Antibody recognition of a DUF559 domain-containing protein

The binder, an antibody Fv, covered a surface of the Aliivibrio DUF559 domain-containing protein where a short loop and its flanking strands lay beside a helix. The patch offered tyrosine rings, an arginine and exposed glycine backbone.

Target sequence: MTLIYNKSKHKTLRQKLRSEVPTAERVLWNKLRRNQLNVKFRRQYGIGRYVCDFYNAEYKLVIELDGDSHFTPEAENYDAIRNEYMRNLGMSVLRFTNQDIMNNINGVIEFILIHIDQLKSE

Starting binder: VH: QVQLQQWGAGLLKPSETLSLTCAVYGGSIIGHSLSWIRQPPGKGLEWIGEIFPSGSTNYNPSLKSRVTMSVDTSKNQFSLKVSSVTAADTAVYFCARAEILTYEMDVWGKGTTVTVSS VL: QSVLTQPPSASGTPGQRVSISCSGSSSNIGGSQVWWYQQLPGTAPKLLIFRTDERPSGVPDRFSGSKSGTSASLAISGLRSEDEADYYCAANNRSSNALVFGTGTKVTVL

Co-folded model of the target and the binder:
């Protein structure tokens, strides 16, 4: 008779694995919040009809985190119209994959800082 | 004070093309999205679509096959055409501009009543 | 075309608080800011709330907006006779990339 053998242990392991893999949004926010890059970011900020993952008003900088669902024809059309909307606003848009965040957060932060410095000199 | 004035033919026969124009006074269309919204008698609001000063458009899919919008930045004007009208297109038609960052539609035309005879 | 559902009517006496619900889905309210419009009889709509809970200049603070999950709400505190109007929510629908309006709520002041 197989048990349920230790449902509590199995549940704990599964919960542990999920809690130890934070979302890419949360990982990046932990680096952006509290003016850590000397600029203020807002999360889930409304721009026009759209909601952006992160936004800095001083430099009109949008940061977008792309998930795997962005590869359908409907998602591509939505993204095209959204990108044109941001371009019409003069927004600078940086896009990162979840893998960029989870596997190379330091490179992502360096890229953001370089881009901010370029925007400052303009 | 920014004002929108709109004009166009108010009485149409079935199969004709509805054509409306909206002009912006006391302000600019730059930095704004330019929308048309309609309201059938006794019913709610329906967004028809938007046009940008660049000429880029985004139409409500339910109407997309019959709708064309245009903009003339030199005249501060934008226009709506709806082809092949039926009685279902009878409505008050509004133009509005939306500030592009917040999408505040804070300035609206007074509306044009369009009646499609049966 | 209306994908945002509102109660057809709401009422209150002067001084009371009236709330209007706006029910949607993950493809609209769940991923969008919410706008609210007031429409007095025979007039164009007037913006009351943008970005879910912000008021344009000139809109009294007795109007407030909120959202939770796939639903939004407009509250009118200190109800006045001039608040008798139709009220519409609006949100972006990601599936259609179109602004969609709610079905509308007629507020009556008793």
């Amino acid at each position: 008779m197989t048990l349920i053998y230790n449902k509590s242990k199995h549940k704990t392991l599964r919960q542990k694995l999920r809690s130890e893999v934070p979302t890419a949004e949360r990982v990046l926010w932990n680096k952006l919040r509290r003016n850590q890059l000397n600029v203020k970011f807002r999360r889930q900020y409304g721009i026009g009809r759209y909601v952006c993952d992160f936004y800095n008003a001083e430099y009109k900088l949008v940061i977008e985190l792309d998930g795997d669902s962005h590869f359908t024809p409907e998602a591509e059309n939505y993204d095209a119209i959204r990108n044109e909307y941001m371009r019409n606003l003069g927004m600078s848009v940086l896009r990162f994959t979840n893998q960029d965040i989870m596997n190379n957060i330091n490179g992502v932060i360096e890229f953001i800082l370089i881009h901010i410095d370029q925007l400052k000199s303009e | 004070q920014v004002q929108l004035q709109q004009w166009g033919a108010g009485l149409l026969k079935p199969s004709e093309t509805l054509s409306l124009t909206c002009a912006v006074y006391g302000g600019s269309i730059i930095g704004h999205s330019l929308s048309w919204i309609r309201q059938p008698p006794g019913k709610g609001l329906e967004w028809i679509g938007e046009i940008f000063p660049s000429g880029s458009t985004n139409y409500n899919p339910s109407l997309k096959s019959r709708v064309t919008m245009s903009v003339d930045t030199s005249k501060n004007q934008f226009s709506l055409k709806v082809s092949s009208v039926t009685a279902a297109d009878t409505a008050v038609y509004f133009c509005a501009r939306a500030e592009i960052l917040t999408y505040e539609m804070d300035v609206w035309g007074k509306g044009t009543t369009v009646t499609v005879s049966s | 075309q209306s994908v945002l559902t509102q109660p057809p009517s709401a009422s209150g006496t002067p001084g009371q608080r009236v709330s209007i619900s706006c029910s949607g889905s993950s493809s609209n309210i769940g991923g969008s800011q919410v706008w609210w419009y007031q429409q007095l009889p025979g007039t164009a709509p007037k913006l009351l709330i943008f970005r879910t809970d912000e008021r344009p200049s000139g809109v009294p603070d007795r109007f407030s907006g909120s959202k939770s999950g796939t639903s939004a709400s407009l509250a009118i505190s200190g109800l006045r006779s001039e608040d008798e109007a139709d009220y519409y929510c609006a949100a972006n629908n990601r599936s259609s990339n179109a602004l969609v309006f709610g079905t509308g709520t007629k507020v009556t002041v008793l």

Binder residues carry H: or L: for the heavy or light chain, each numbered sequentially; target residues have no prefix. All structures and binding changes were computed predictions, not measurements. Each mutant was built from and compared with the reference, the best design up to that point.

1. H:Glu50 to Asp and L:Asn92 to Glu altered two partners of Arg49, which had held it by a salt bridge and a hydrogen bond, respectively. The mutant was predicted to roughly preserve affinity, and the starting design remained the reference. Both new carboxylates paired with Arg49, and L:Glu92 hydrogen-bonded to Tyr78. Packing lost elsewhere, against Tyr50 and Tyr85, may have offset these gains.

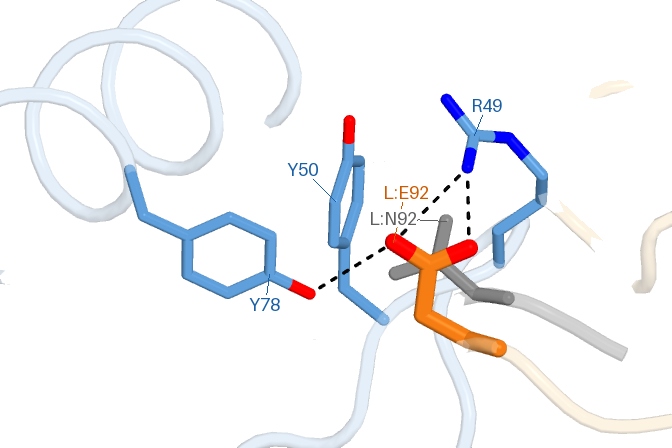
L:Asn92 to Glu beside Arg49, Tyr50 and Tyr78, with the old side chain gray, the new one orange and target residues blue. Dashes in these pictures mark polar contacts in a single prediction; a bond that most other predictions lack is treated as absent in the text.

2. H:Tyr103 to Asp accompanied L:Asn93 to Glu, L:Arg94 to Val and L:Ser95 to Leu in CDR-L3. H:Tyr103 had rested against Gly48, Arg49 and Tyr85, and L:Arg94 against Tyr78; the others had no steady contact. The mutations rendered the binder more potent in predicted binding, and the mutant became the reference. H:Asp103 formed a salt bridge with Arg49, L:Val94 made a backbone hydrogen bond to Tyr50, and both L:Val94 and L:Leu95 met Tyr78. L:Glu93 stayed clear, while CDR-H3 lost contact with Ile47 and Tyr85. Nonpolar cover for Tyr78 plausibly helped, but no mutation could be credited alone.

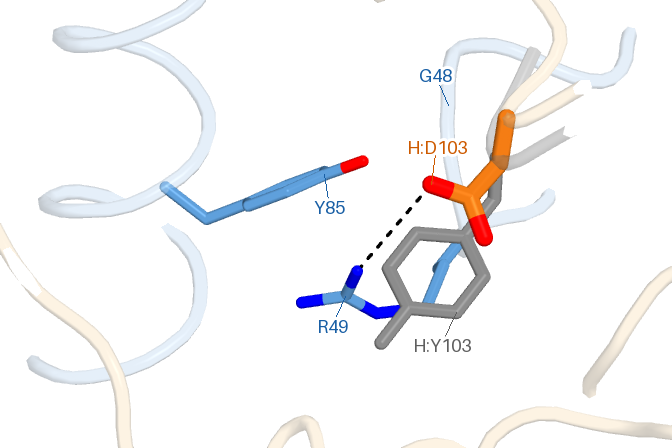
H:Tyr103 to Asp beside Gly48, Arg49 and Tyr85.

3. L:Arg51 to Asp was paired with L:Asn97 to Leu. The arginine had hydrogen-bonded to Tyr45 and the Gly46 backbone; the asparagine had bonded to Arg49 while lying against Tyr50, Ile81 and Tyr85. Predicted affinity was greatly reduced. The complex could not be modelled reliably, although the removal of hydrogen-bonding groups offered a likely explanation.

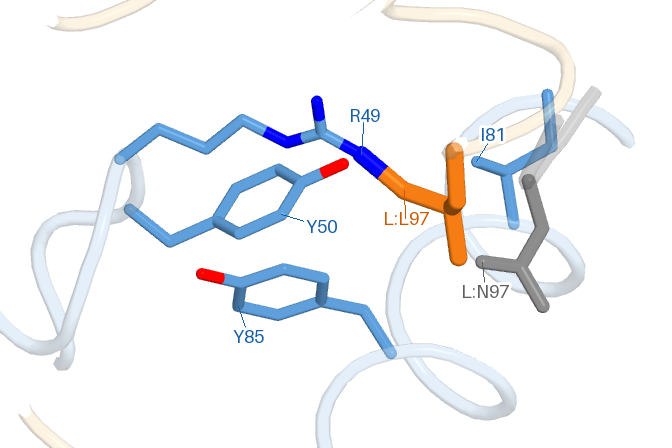
L:Asn97 to Leu among Arg49, Tyr50, Ile81 and Tyr85.

4. H:Ile29 to Leu changed a CDR-H1 residue without steady target contact, and L:Ser32 to Thr a CDR-L1 residue that grazed Arg49 and Val51. The pair was predicted to strongly disfavor complex formation. No dependable binding arrangement emerged, and the sparse original contacts did not explain so large a loss.

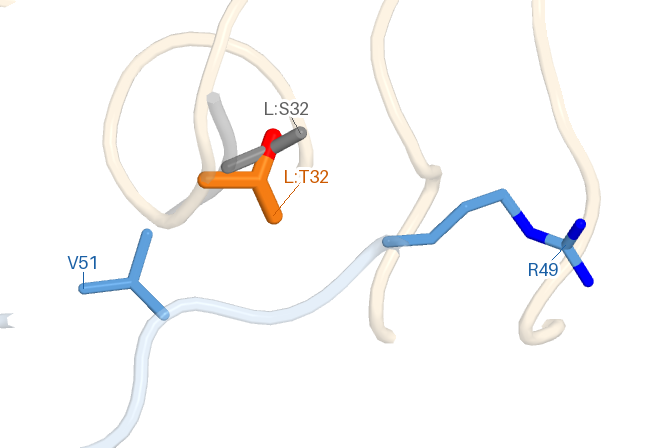
L:Ser32 to Thr near Arg49 and Val51, overlaid on the reference pose.

5. H:Phe52 to Val removed a CDR-H2 ring that lay across Tyr85, Asn88 and Leu89, while L:Gln33 to Asp shortened a side chain touching Gly46 and Val51. Computed binding dropped steeply, and the binder's placement was uncertain. Valine may have been too small to cover the helix, though the new charge could also have contributed.

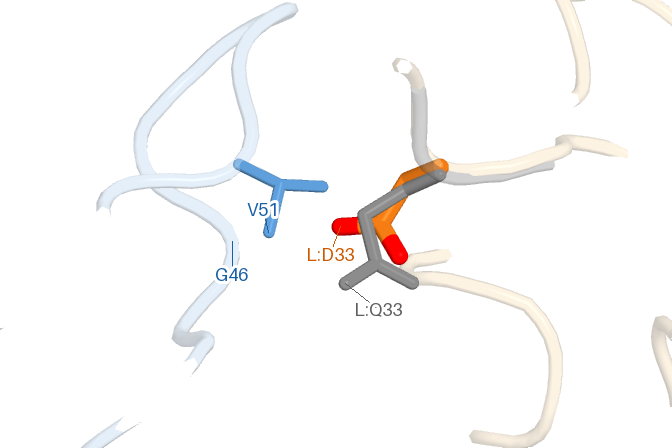
L:Gln33 to Asp near Gly46 and Val51, overlaid on the reference pose.

6. H:Phe52 to Lys and L:Gln33 to Ile altered the same helix and strand contacts. The prediction classed this mutant as strongly affinity-lowering and gave no trustworthy geometry. A flexible, charged lysine was probably a poor substitute for a ring beside Tyr85 and Leu89, but its effect was not isolated.

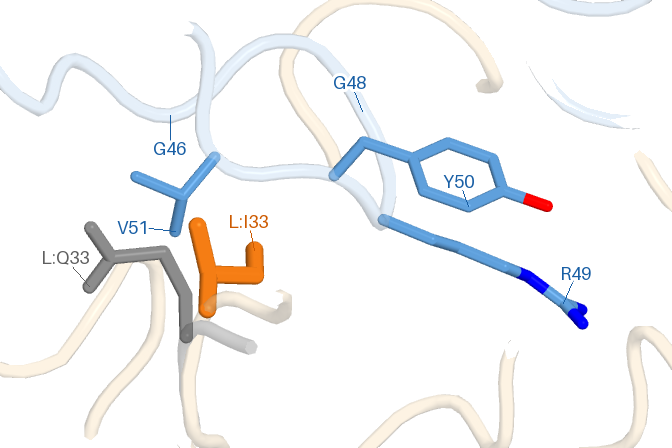
L:Gln33 to Ile near Gly46, Gly48, Arg49, Tyr50 and Val51.

7. H:Thr102 to Ile came with L:Val94 to Phe. The threonine had only brushed Gly48, whereas the valine had fitted against Tyr50 and Tyr78. These mutations rendered the binder far less potent in modelled binding. The new contacts could not be established; crowding of the tyrosines by phenylalanine was one possible cause.

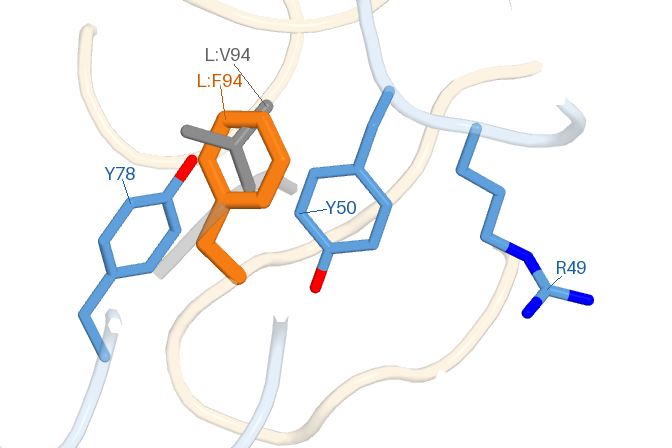
L:Val94 to Phe beside Arg49, Tyr50 and Tyr78.

8. L:Gln33 to Asp and L:Leu95 to Trp replaced the glutamine against Gly46 and Val51 and the leucine against Tyr78. Predicted affinity was greatly improved, and both mutations entered the reference. L:Asp33 only skimmed the strands, while L:Trp95 kept the Tyr78 contact, perhaps benefiting from its broad aromatic face. No new partner explained the size of the gain. Tolerance of L:Asp33 here pointed to H:Val52 as the likelier liability in mutant 5.

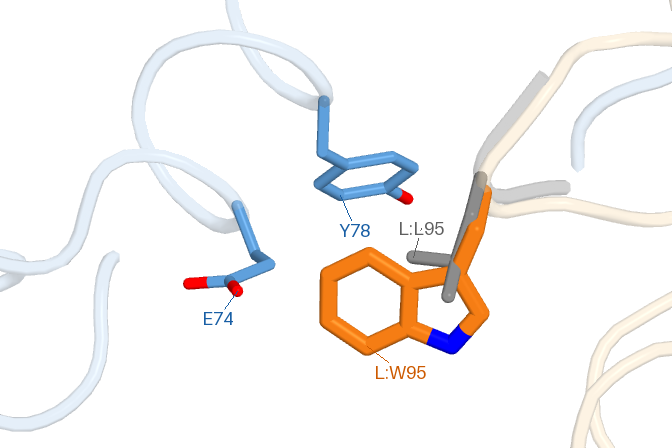
L:Leu95 to Trp beside Glu74 and Tyr78.

9. L:Arg51 to Asn and L:Asn97 to Met changed the hydrogen-bond partner of Tyr45 and Gly46 and a partner of Arg49, respectively. The pair was expected to heavily disfavor complex formation, and no reliable structure resulted. Asparagine probably lacked arginine's reach, and methionine could not reproduce an amide's hydrogen bonding; either might have accounted for the loss.

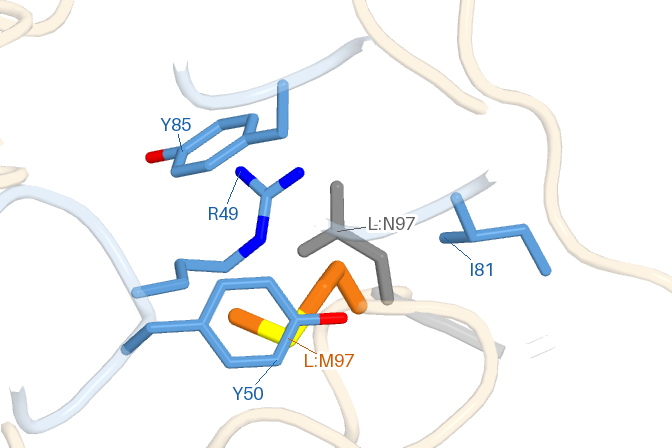
L:Asn97 to Met among Arg49, Tyr50, Ile81 and Tyr85, overlaid on the reference pose.

10. H:Phe52 to Tyr added a hydroxyl to the ring covering Tyr85, Asn88 and Leu89, and L:Leu99 to Phe enlarged a residue touching Arg49. Modelled binding fell sharply. H:Tyr52 retained only Asn88, while L:Phe99 still met Arg49. Hydrogen bonds from L:Arg51 to Tyr45 and from L:Asn97 to Arg49 disappeared, suggesting that added bulk at one or both sites disturbed the wider interface.

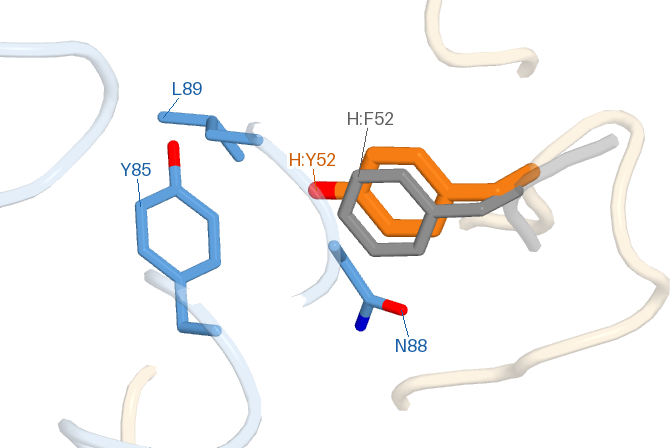
H:Phe52 to Tyr beside Tyr85, Asn88 and Leu89.

11. H:Leu101 to Ile and H:Asp103 to Tyr both lay in CDR-H3. The leucine had bonded to Gly48 backbone to backbone, and the aspartate had touched Gly48 and formed a salt bridge with Arg49. The mutant was predicted to be affinity-enhancing and became the reference. H:Ile101 kept the backbone bond, the restored H:Tyr103 lay against the loop and hydrogen-bonded to Arg49, and framework residue H:Trp47 also reached Arg49. Aromatic enclosure may have served that arginine better than extra charge, though the isoleucine could have shared the credit.

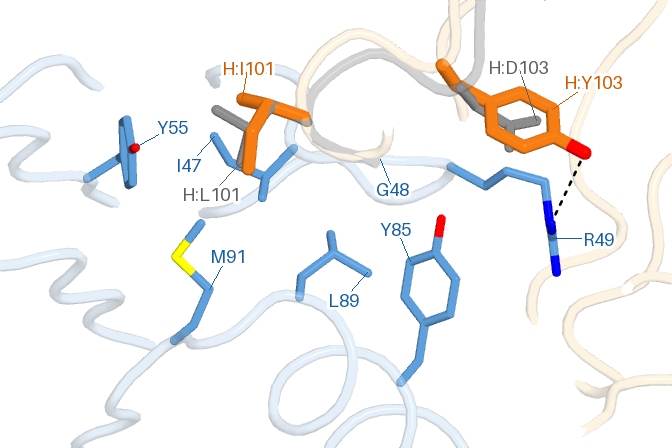
H:Asp103 to Tyr and H:Leu101 to Ile, with nearby residues including Ile47, Gly48, Arg49 and Tyr85.

12. H:Ile100 to Val, L:Gly31 to Ile, L:Arg51 to Lys and L:Trp95 to Leu came together. H:Ile100 had touched Leu89, L:Gly31 had grazed Val51, L:Arg51 had held Tyr45 and Gly46, and L:Trp95 had covered Tyr78. The set rendered the binder far less potent in predicted binding. L:Lys51 kept the Gly46 bond but lost Tyr45, and L:Leu95 had no steady contact. H:Val100 retained Leu89, and L:Ile31 remained peripheral. New hydrogen bonds to Gly48 and Tyr50 apparently did not compensate for the losses, which included the H:Tyr103 bond to Arg49 and the L:Val94 bond to Tyr50.

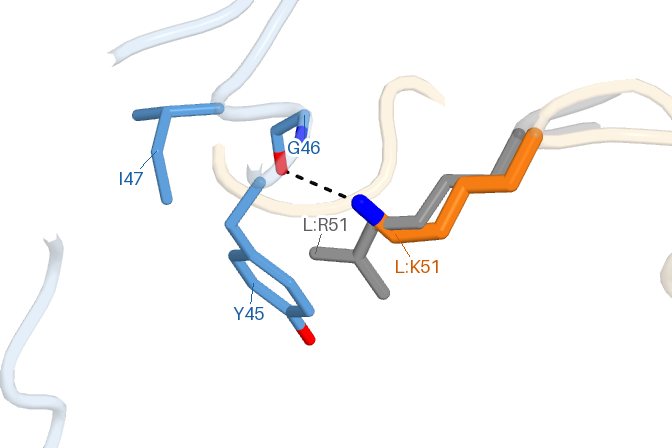
L:Arg51 to Lys beside Tyr45, Gly46 and Ile47.

13. H:Ser56 to Gly removed a hydroxyl bonded to Asn88, and L:Asp33 to Leu replaced a residue in faint contact with Gly46 and Val51. Computed affinity was reduced. L:Leu33 settled against Val51 and H:Ile100 gained a backbone bond to Gly48, but H:Gly56 scarcely reached Asn88. The missing hydrogen bond may have outweighed those gains.

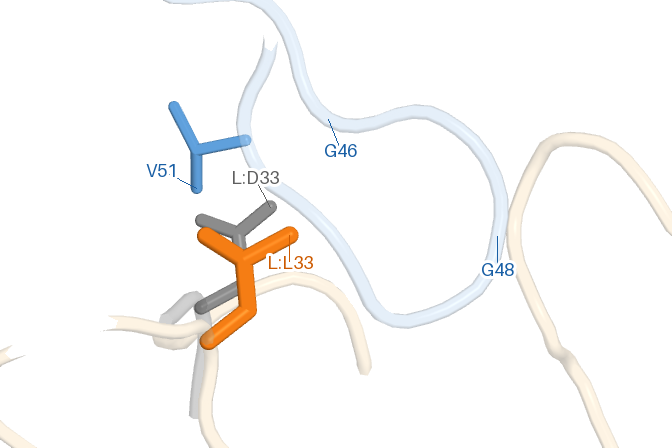
L:Asp33 to Leu near Gly46, Gly48 and Val51.

14. H:Ile100 to Pro and L:Trp95 to Leu changed residues resting against Leu89 and Tyr78, respectively. The pair was predicted to leave complex formation essentially unaffected and was not retained. H:Pro100 made only glancing contact with Gly48, Tyr85 and Leu89, while L:Leu95 held Tyr78. Tryptophan thus seemed dispensable here, which cautioned against attributing the outcome of mutant 8 or 12 to that position alone.

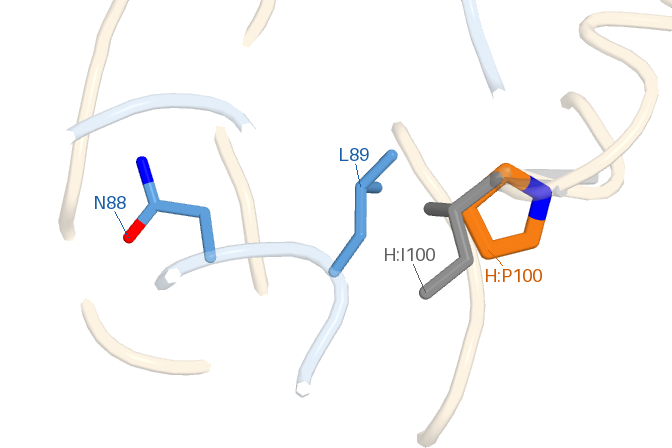
H:Ile100 to Pro near Asn88 and Leu89.

15. H:Phe52 to Ile joined L:Trp95 to Tyr, L:Ser96 to Gly and L:Leu99 to Lys. H:Phe52 had covered the helix around Tyr85, L:Trp95 had met Tyr78, L:Ser96 had brushed Ile81, and L:Leu99 had flanked Arg49. Expected binding dropped greatly, and the binding mode was unresolved. Loss of the phenyl ring and a positive charge beside Arg49 were both plausible causes.

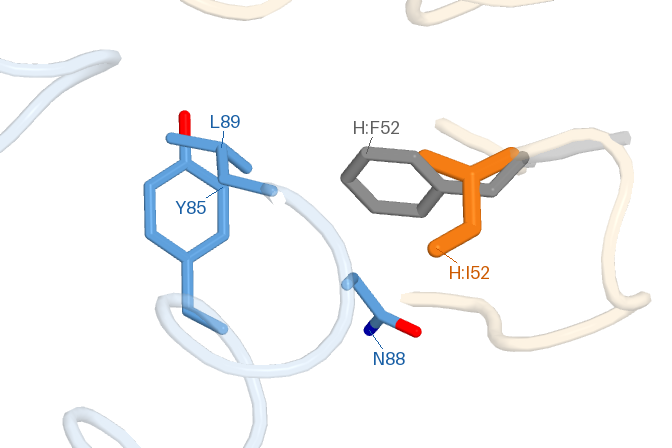
H:Phe52 to Ile beside Tyr85, Asn88 and Leu89, overlaid on the reference pose.

Mutant 11 ranked best, with a confidently modelled interface and predicted binding far better than that of the start. Its net mutations were H:Leu101 to Ile, L:Gln33 to Asp, L:Asn93 to Glu, L:Arg94 to Val and L:Ser95 to Trp.

Final binder: VH: QVQLQQWGAGLLKPSETLSLTCAVYGGSIIGHSLSWIRQPPGKGLEWIGEIFPSGSTNYNPSLKSRVTMSVDTSKNQFSLKVSSVTAADTAVYFCARAEIITYEMDVWGKGTTVTVSS VL: QSVLTQPPSASGTPGQRVSISCSGSSSNIGGSDVWWYQQLPGTAPKLLIFRTDERPSGVPDRFSGSKSGTSASLAISGLRSEDEADYYCAANEVWSNALVFGTGTKVTVL

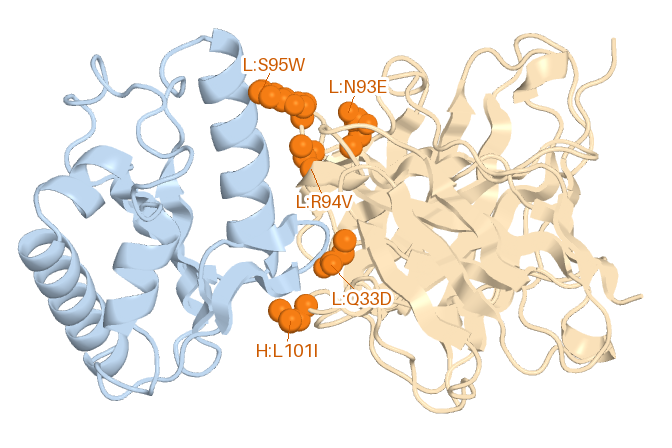
The final complex, with the target pale blue, the binder pale orange and side chains that differ from the start as orange spheres.

The predictions favored a binder that enclosed Arg49 with a carboxylate at H:50, aromatic rings at H:47, H:103 and L:35, amides at L:92 and L:97, and leucine at L:99. Along the neighboring strand and loop, they favored arginine at L:51 for Tyr45 and Gly46, and a backbone bond from H:101 to Gly48. The helix was best matched by phenylalanine at H:52, serine at H:56 for Asn88, and nonpolar cover for Tyr78 from valine at L:94 and tryptophan or leucine at L:95. Aspartate at L:33 featured in the highest-ranked designs despite little contact.

Because mutations always came in groups, the liabilities remained inferences. The predictions disfavored every mutant that replaced H:Phe52, L:Arg51, L:Asn97 or L:Leu99, as well as those with phenylalanine at L:94 or glycine at H:56. Even conservative changes at the periphery could be costly, and an additional salt bridge to Arg49 brought no consistent predicted advantage.